# Antibody mutations at the ADF-H domain of Twinfilin-1

The target is the ADF-H domain of Saccharomyces cerevisiae Twinfilin-1: PLSLTFRVNSEKPINEILDSEGKNLIIFQIDPSNETIQIVQSDTCPSVDELYIDLPGPSYTIFRQGDSSFFIYSCPSGSKVKDRMIYASNKNGFINYLKNDQKIAFSKVVEIGDFVELDKSLLMATNK

The starting antibody Fv, with VH and VL each numbered sequentially: VH: QVQLQESGPGLVKPSETLSLTCTVSGFSVNWYYWHWVRQAPGKGLEWLGVISGSGKTKYNTPFTSRLTISVDTSKNQFSLKLSSVTAADTAVYYCARLIRKAFDHWGQGTLVTVSS VL: EIVLTQSPDFQSVTPKEKVTITCRASQSVKSLLHWYQQKPDQSPKLLIKHASTLHSGIPSRFSGSGSGTDFTLTINSLEAEDAATYYCQQVHSLPLTFGQGTKLEIK

Predicted structure:
């Protein structure tokens, strides 16, 4: 199993994006060939109603709303086995990196499969 | 950061096949949904279809018999072929990425003229 | 197929004035409607997503509102560089569709 040797390849610290730029959403993907975690999109997302994590492969997402702070591991059904293993094995290490290095803590860690428009109620139901 | 660039012949004869390629830089073509959109001169935008990195496609209804979208993972490209073209297919063709339901990146566009 | 009808088709406006463009959908698209700006010989540029959320890097003079079938793009205090064609787009249902466009000119 892979250890967290992946470096976050970001031009700005993740906590700066969230705190200084007014972003509340960051989507990450692992680039295994470069052994990096990279930002796919950072954005302002006002509610779970606009949170469409609908990529064809796995991703990690930070989403903050109100007092809630979510770490979302998305693993769609079409994902390759190797990619699922890479994301699963690095998830906890990345959460610890965000907590310890970036001072970003989560009120909830959520795992989802294929994103569908109606799955927003699951995120709202697990909000605490 | 992702960059998209369309390429292909700018002139195609009627009844032949229009063929375009979108080269993706910055990210693997496997990781996203990729779209083709076109715009006839002086007209609005028309969605043509979508492909995933695994090759699954959906096409706009008028084009289902003539349109093929494909992906080449080894070249990090996706492509469009539109058969049996007429002057009505003259347009600027764009490739684009859809993230969280919005087109966040577009190619520059390439004009294809269908003319004798 | 969901038809989006924009109004007006064309508007000539004075700098610093407020501009309002509407988009009406033939059936509810909830909030899955976006606005794009397209300048001559350029690709479309995302302005507003999900009806009302300003895209990163877009000036705050742009705003969007609406849900269901009736949507509005507003430009407060128009700038000269805002001369462009504006399109609404729905992503509620395939096929994805765009409005016919609204061309803004500066007097």

Every structure and outcome here comes from computational prediction, with no laboratory measurement behind it.

## CDR-H1, CDR-H3 and the VL loops

Is predicted binding enhanced by the VH W31F, VH R100M mutant? No, it is diminished. In CDR-H1, VH Phe31 lies against target Gln29 and Asp31, as tryptophan does. In CDR-H3, VH Met100 still meets target Leu25 and Cys45 but gives up arginine's salt bridge to Asp43 and hydrogen bond to Gln41. Neither mutation can be blamed alone.

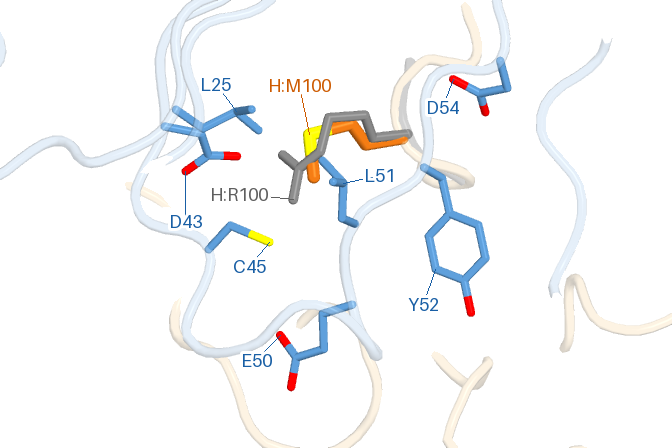
VH R100M, with the old side chain gray, the new one orange, and target residues including Leu25, Asp43 and Cys45 blue. The close-ups each come from a single predicted structure, whose polar contacts are dashed; only those that persist from model to model count as bonds in the text.

Does VH W31L with VL L32I represent an improvement? No; predicted binding is neither better nor worse. VH Leu31 keeps contact with target Gln29 but not Asp31, while VL Ile32 in CDR-L1 rests on target Tyr52 as leucine does. Both hydrophobic replacements appear tolerable together.

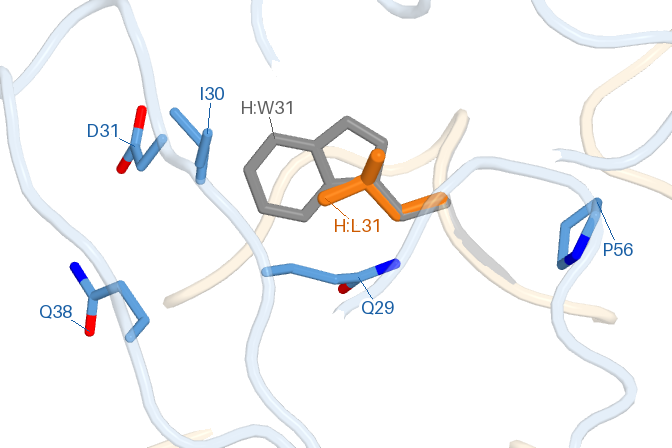
VH W31L beside target Gln29, Ile30 and Asp31.

True or false: VH G26Y in CDR-H1 would boost affinity? True, predicted affinity goes up slightly. Glycine and tyrosine both only graze target Gln38, so the contacts do not explain the gain. This mutant becomes the best design so far.

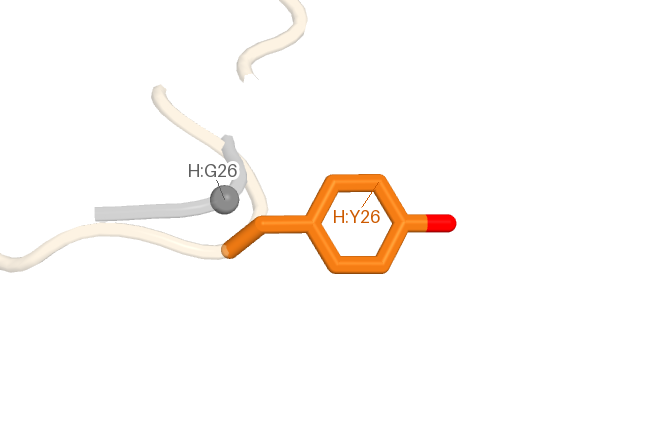
VH G26Y, with no target residue near enough to draw.

Would adding VH I99Q and VL T53H cost the antibody its grip? Yes, its modelled grip loosens greatly. In CDR-H3, VH Gln99 replaces glancing contacts with a hydrogen bond to target Gln41. In CDR-L2, VL His53 trades threonine's hydrogen bond to target Glu50 for one to the Thr44 backbone. Either the added polarity or the lost bond could be responsible.

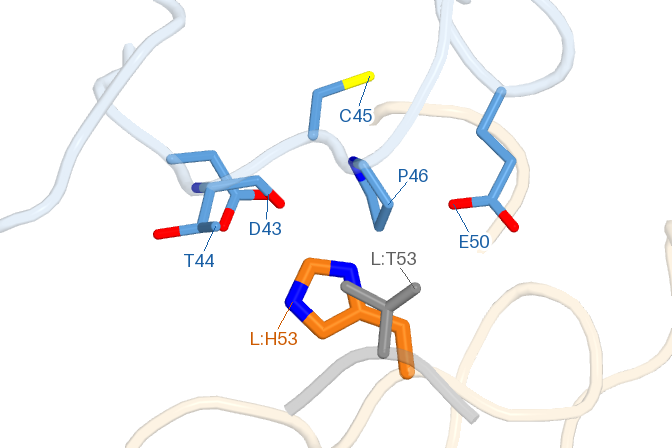
VL T53H beside target Thr44, Pro46 and Glu50.

Is binding enhanced by VH G53I with VL T53F? No, it is predicted to be greatly diminished. VH position 53, in CDR-H2, makes no lasting target contact either way. VL Phe53 still touches target Pro46 but lacks threonine's hydroxyl for bonding to Glu50. That bond is again a suspect, though replacing glycine could also strain CDR-H2.

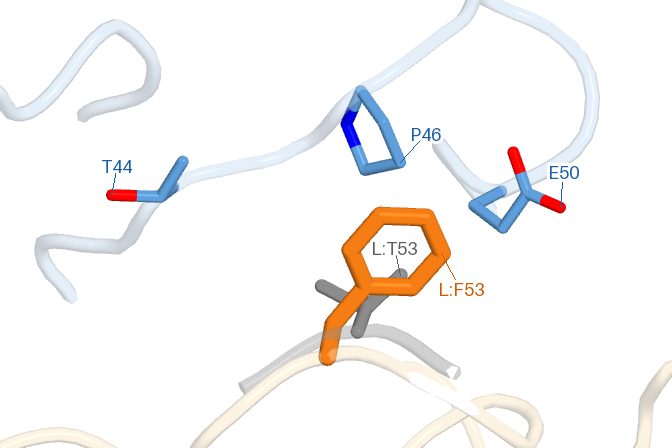
VL T53F beside target Thr44, Pro46 and Glu50.

Does VH R100V represent an improvement? No, a large predicted regression. VH Arg100 lies along target Leu25, Ile27, Cys45, Leu51 and Tyr52 and pairs with Asp43. Valine may be too short to fill this site, but the mutant cannot be placed reliably, so its contacts are unknown.

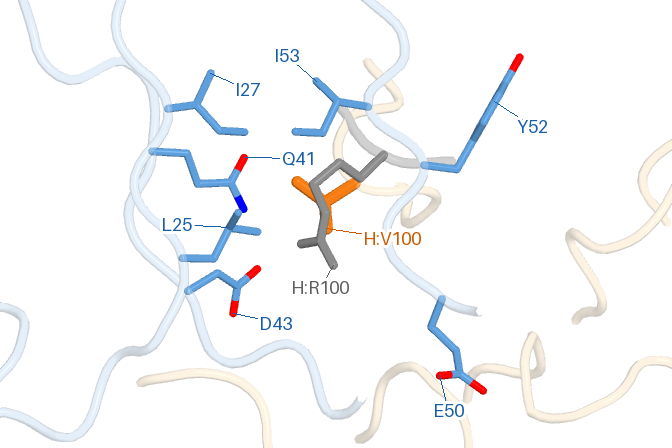
VH R100V with target Leu25, Ile27, Asp43 and Tyr52.

True or false: VH Y32F with VH R100M would boost affinity? True, predicted affinity rises, and both mutations are carried forward. In CDR-H1, VH Phe32 lets go of target Gln29 but stays on Val40 and Leu55. VH Met100 forfeits the salt bridge, yet its flexible, nonpolar chain fits against target Leu25, Ile27, Leu51 and Tyr52. Since methionine fares worse in the first mutant, its value may depend on the accompanying mutations.

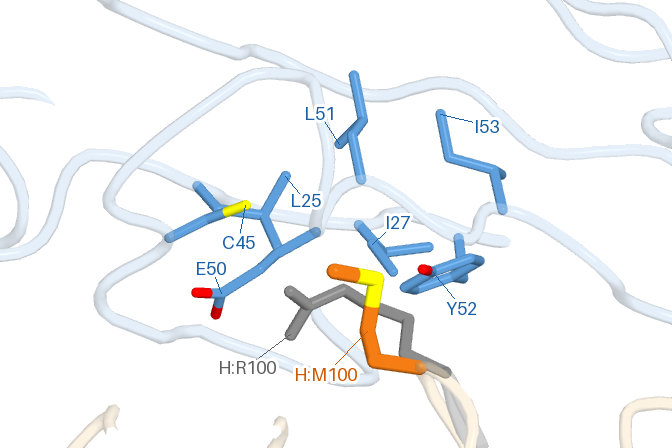
VH R100M among target Leu25, Ile27, Leu51 and Tyr52.

## Around VH position 31

Would the VH W31I, VH K101F mutant lose grip? Yes, its predicted grip loosens sharply. VH Trp31 spans target Gln29, Ile30, Asp31 and Val40, whereas isoleucine reaches only Gln29. In CDR-H3, VH Phe101 keeps target Tyr52 and adds Asp54, Leu118 and Ser121, while VH Met100 leaves target Ile27 and Leu51. The new contacts apparently cannot replace the lost packing.

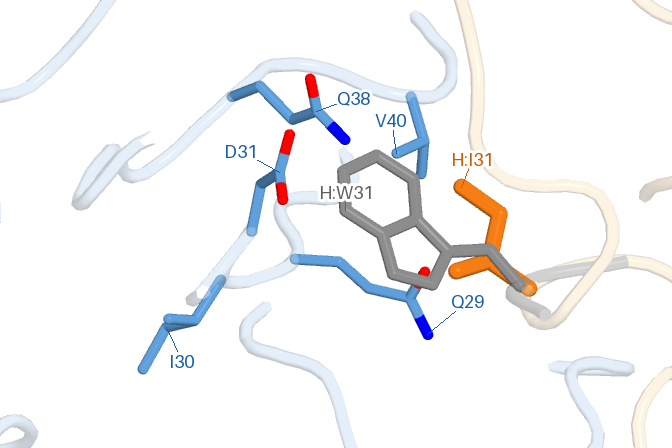
VH W31I beside target Gln29, Ile30, Asp31 and Val40.

Is binding enhanced by VH W31T alone? No, computed binding is diminished. Threonine only brushes target Gln29 and Val40, where tryptophan sits snugly. A short, beta-branched side chain probably covers this strand surface poorly.

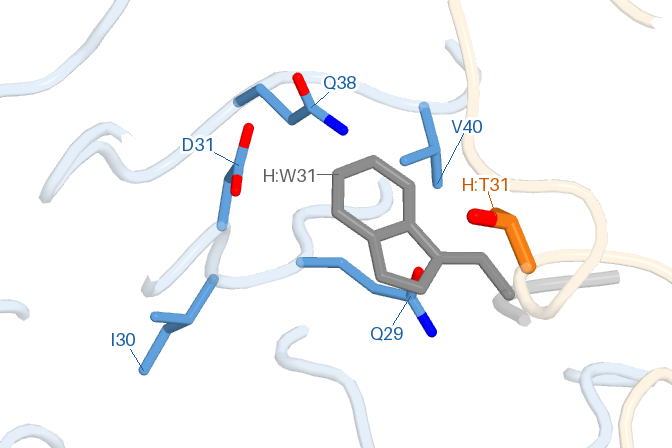
VH W31T near target Gln29, Asp31 and Val40.

Does VH W31F alone represent an improvement? No; predicted binding is about the same. VH Phe31 covers the same target residues as tryptophan, and its backbone hydrogen-bonds to Gln29. The smaller ring seems sufficient, but the best design so far keeps tryptophan.

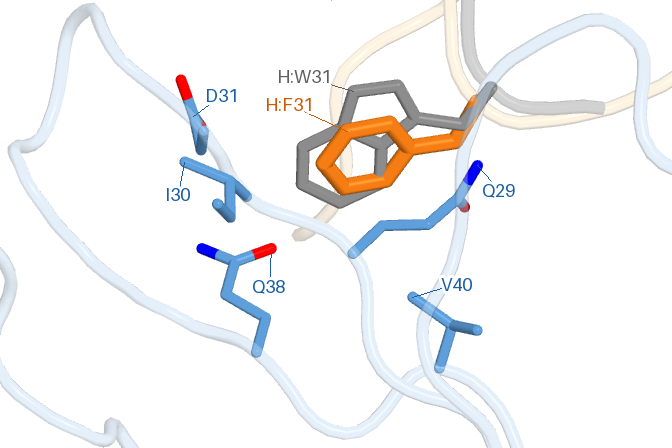
VH W31F near target Gln29, Ile30, Asp31 and Val40.

## CDR-H3 and its neighbours

True or false: VH D104T in CDR-H3 would boost affinity? False; predicted affinity stays level. Threonine drops aspartate's hydrogen bond to target Gln41, but VH Arg97 forms one to the same residue, which may compensate.

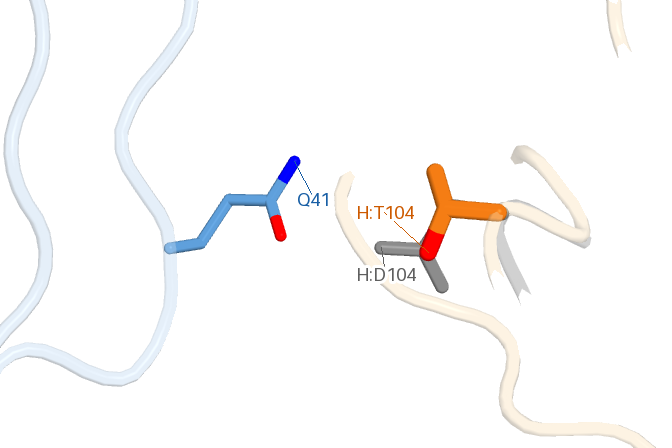
VH D104T beside target Gln41.

Would the VH L98R, VL S31K mutant lose grip? No, its modelled grip tightens, and both mutations join the best design so far. Neither original residue holds a steady target contact. VH Arg98 now forms a salt bridge with target Asp54, while VL Lys31 in CDR-L1 just reaches target Glu50. Positive charge plausibly suits this acidic loop, though the two contributions cannot be separated.

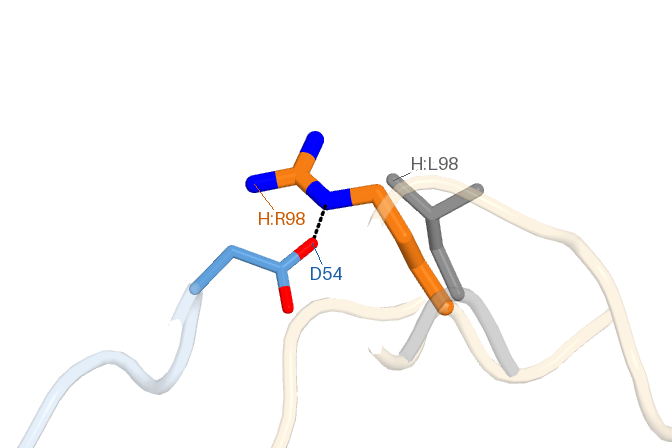
VH L98R beside target Asp54.

Is binding enhanced by VH M100L with VL S52K? No, it is essentially unaltered in the prediction. VH Leu100 keeps target Leu25 and the backbone bond to Asp54, exchanging Ile27, Cys45 and Leu51 for Asp43 and Tyr52, apparently an even trade. In CDR-L2, VL Lys52 loses only serine's faint touch on target Glu50.

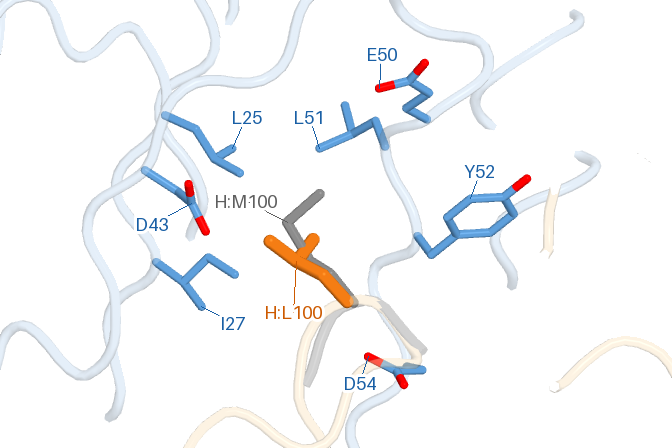
VH M100L among target Leu25, Asp43, Tyr52 and Asp54.

Does VH W31Y with VH K101L represent an improvement? No, a predicted regression. VH Tyr31 holds target Gln29 but leaves Asp31 and Val40. VH Leu101 stays on target Tyr52 and trades Phe115 for Leu118 and Leu123. Tyrosine's hydroxyl may fit awkwardly, although this pair does not isolate it.

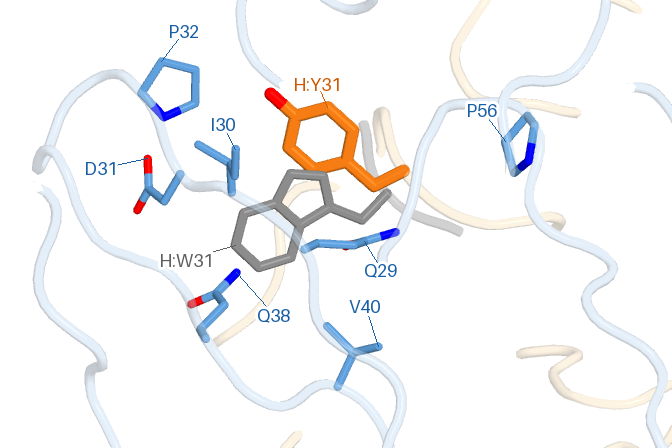
VH W31Y near target Gln29, Asp31 and Val40.

True or false: VH R97V in CDR-H3 would boost affinity? False; predicted affinity falls steeply. VH Arg97 hydrogen-bonds to the backbone of target Val40, while valine makes no lasting contact. VH Ile99 also comes away from target Ile27 and Leu55, suggesting that arginine both anchors the loop and positions its neighbours.

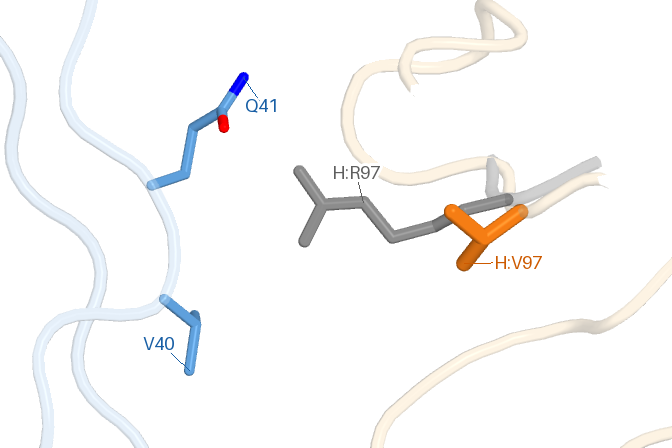
VH R97V beside target Val40 and Gln41.

Would the VH K56Q, VH K101L mutant lose grip? No, its expected grip stays the same. In CDR-H2, VH Gln56 sheds only a marginal contact with target Gly78. VH Leu101 loses target Phe115 but keeps Tyr52 and the backbone bond to Asp54. Lysine's charge seems dispensable here, which points toward VH W31Y in the earlier pairing.

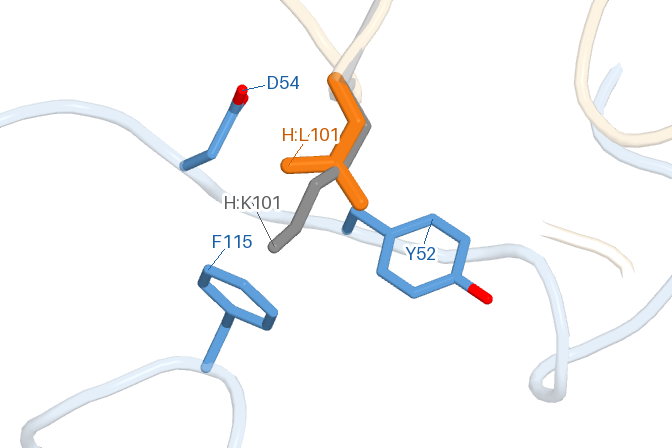
VH K101L beside target Tyr52, Asp54 and Phe115.

Is binding enhanced by VH M100R with VH K101Q? No, computed binding is essentially unaltered. VH Arg100 regains its salt bridge to target Asp43 and hydrogen bond to Gln41, while VH Gln101 keeps only target Tyr52. Both positions lose their backbone bonds to target Asp54, so gains and losses may cancel.

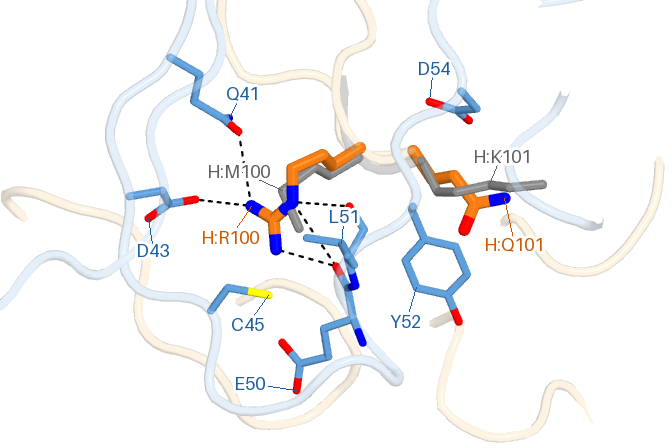
VH M100R and VH K101Q with target Gln41, Asp43, Tyr52 and Asp54.

Does VH W31F with VH R98E represent an improvement? No, a large predicted regression. VH Phe31 preserves tryptophan's packing, though not its hydrogen bond to target Gln29. VH Glu98 puts a negative charge beside target Asp54 in place of a salt bridge. Because VH W31F alone is neutral in an earlier design, repulsion is the likelier cause.

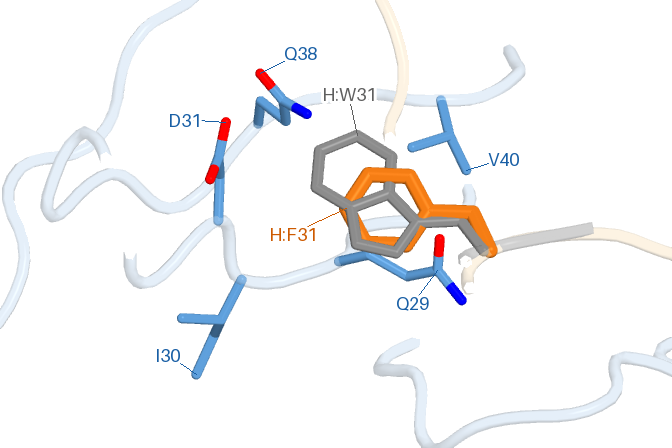
VH W31F beside target Gln29, Asp31 and Val40.

True or false: VH W31V with VL K49R would boost affinity? False; predicted affinity goes down. VH Val31 keeps target Val40 but loses Gln29 and Asp31. In the framework, VL Arg49 retains lysine's salt bridge to target Asp43 and adds a bond to the Thr44 backbone. The resemblance to VH W31T suggests that valine is the problem, without proving it.

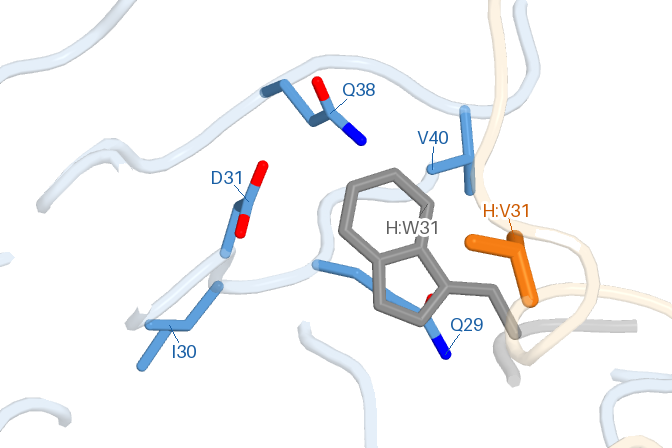
VH W31V near target Gln29, Asp31 and Val40.

## The whole interface

The best design overall carries VH G26Y, Y32F, L98R and R100M with VL S31K, and is predicted to bind far better than the start.

Its sequence is: VH: QVQLQESGPGLVKPSETLSLTCTVSYFSVNWFYWHWVRQAPGKGLEWLGVISGSGKTKYNTPFTSRLTISVDTSKNQFSLKLSSVTAADTAVYYCARRIMKAFDHWGQGTLVTVSS VL: EIVLTQSPDFQSVTPKEKVTITCRASQSVKKLLHWYQQKPDQSPKLLIKHASTLHSGIPSRFSGSGSGTDFTLTINSLEAEDAATYYCQQVHSLPLTFGQGTKLEIK

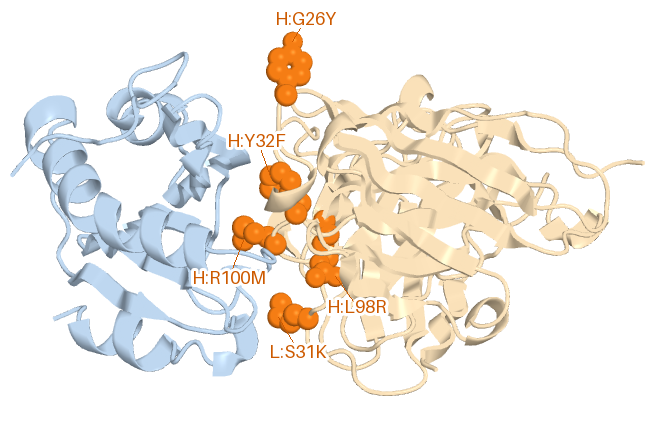
The final complex, with the target pale blue, the antibody pale orange and side chains that differ from the start as orange spheres.

What does this target want from a binder? In CDR-H3, the predictions favor VH Arg97 reaching the target's Val40 backbone, positive VH Arg98 facing target Asp54, and nonpolar VH Ile99 against target Ile27 and Leu55. At VH position 100, methionine, leucine or arginine can cover the patch around target Leu25, while VH positions 101 and 104 allow some variation.

In CDR-H1, they favor tryptophan or phenylalanine at VH position 31, with leucine apparently tolerated, and an aromatic ring at VH position 32 over target Val40 and Leu55. They also favor keeping positive VL Lys49 by target Asp43 and the hydroxyl of VL Thr53 by target Glu50.

The predictions argue against short, beta-branched residues at VH positions 31, 97 and 100. On the less direct evidence of paired mutations, they also disfavor negative charge at VH position 98 and bulky rings at VL position 53.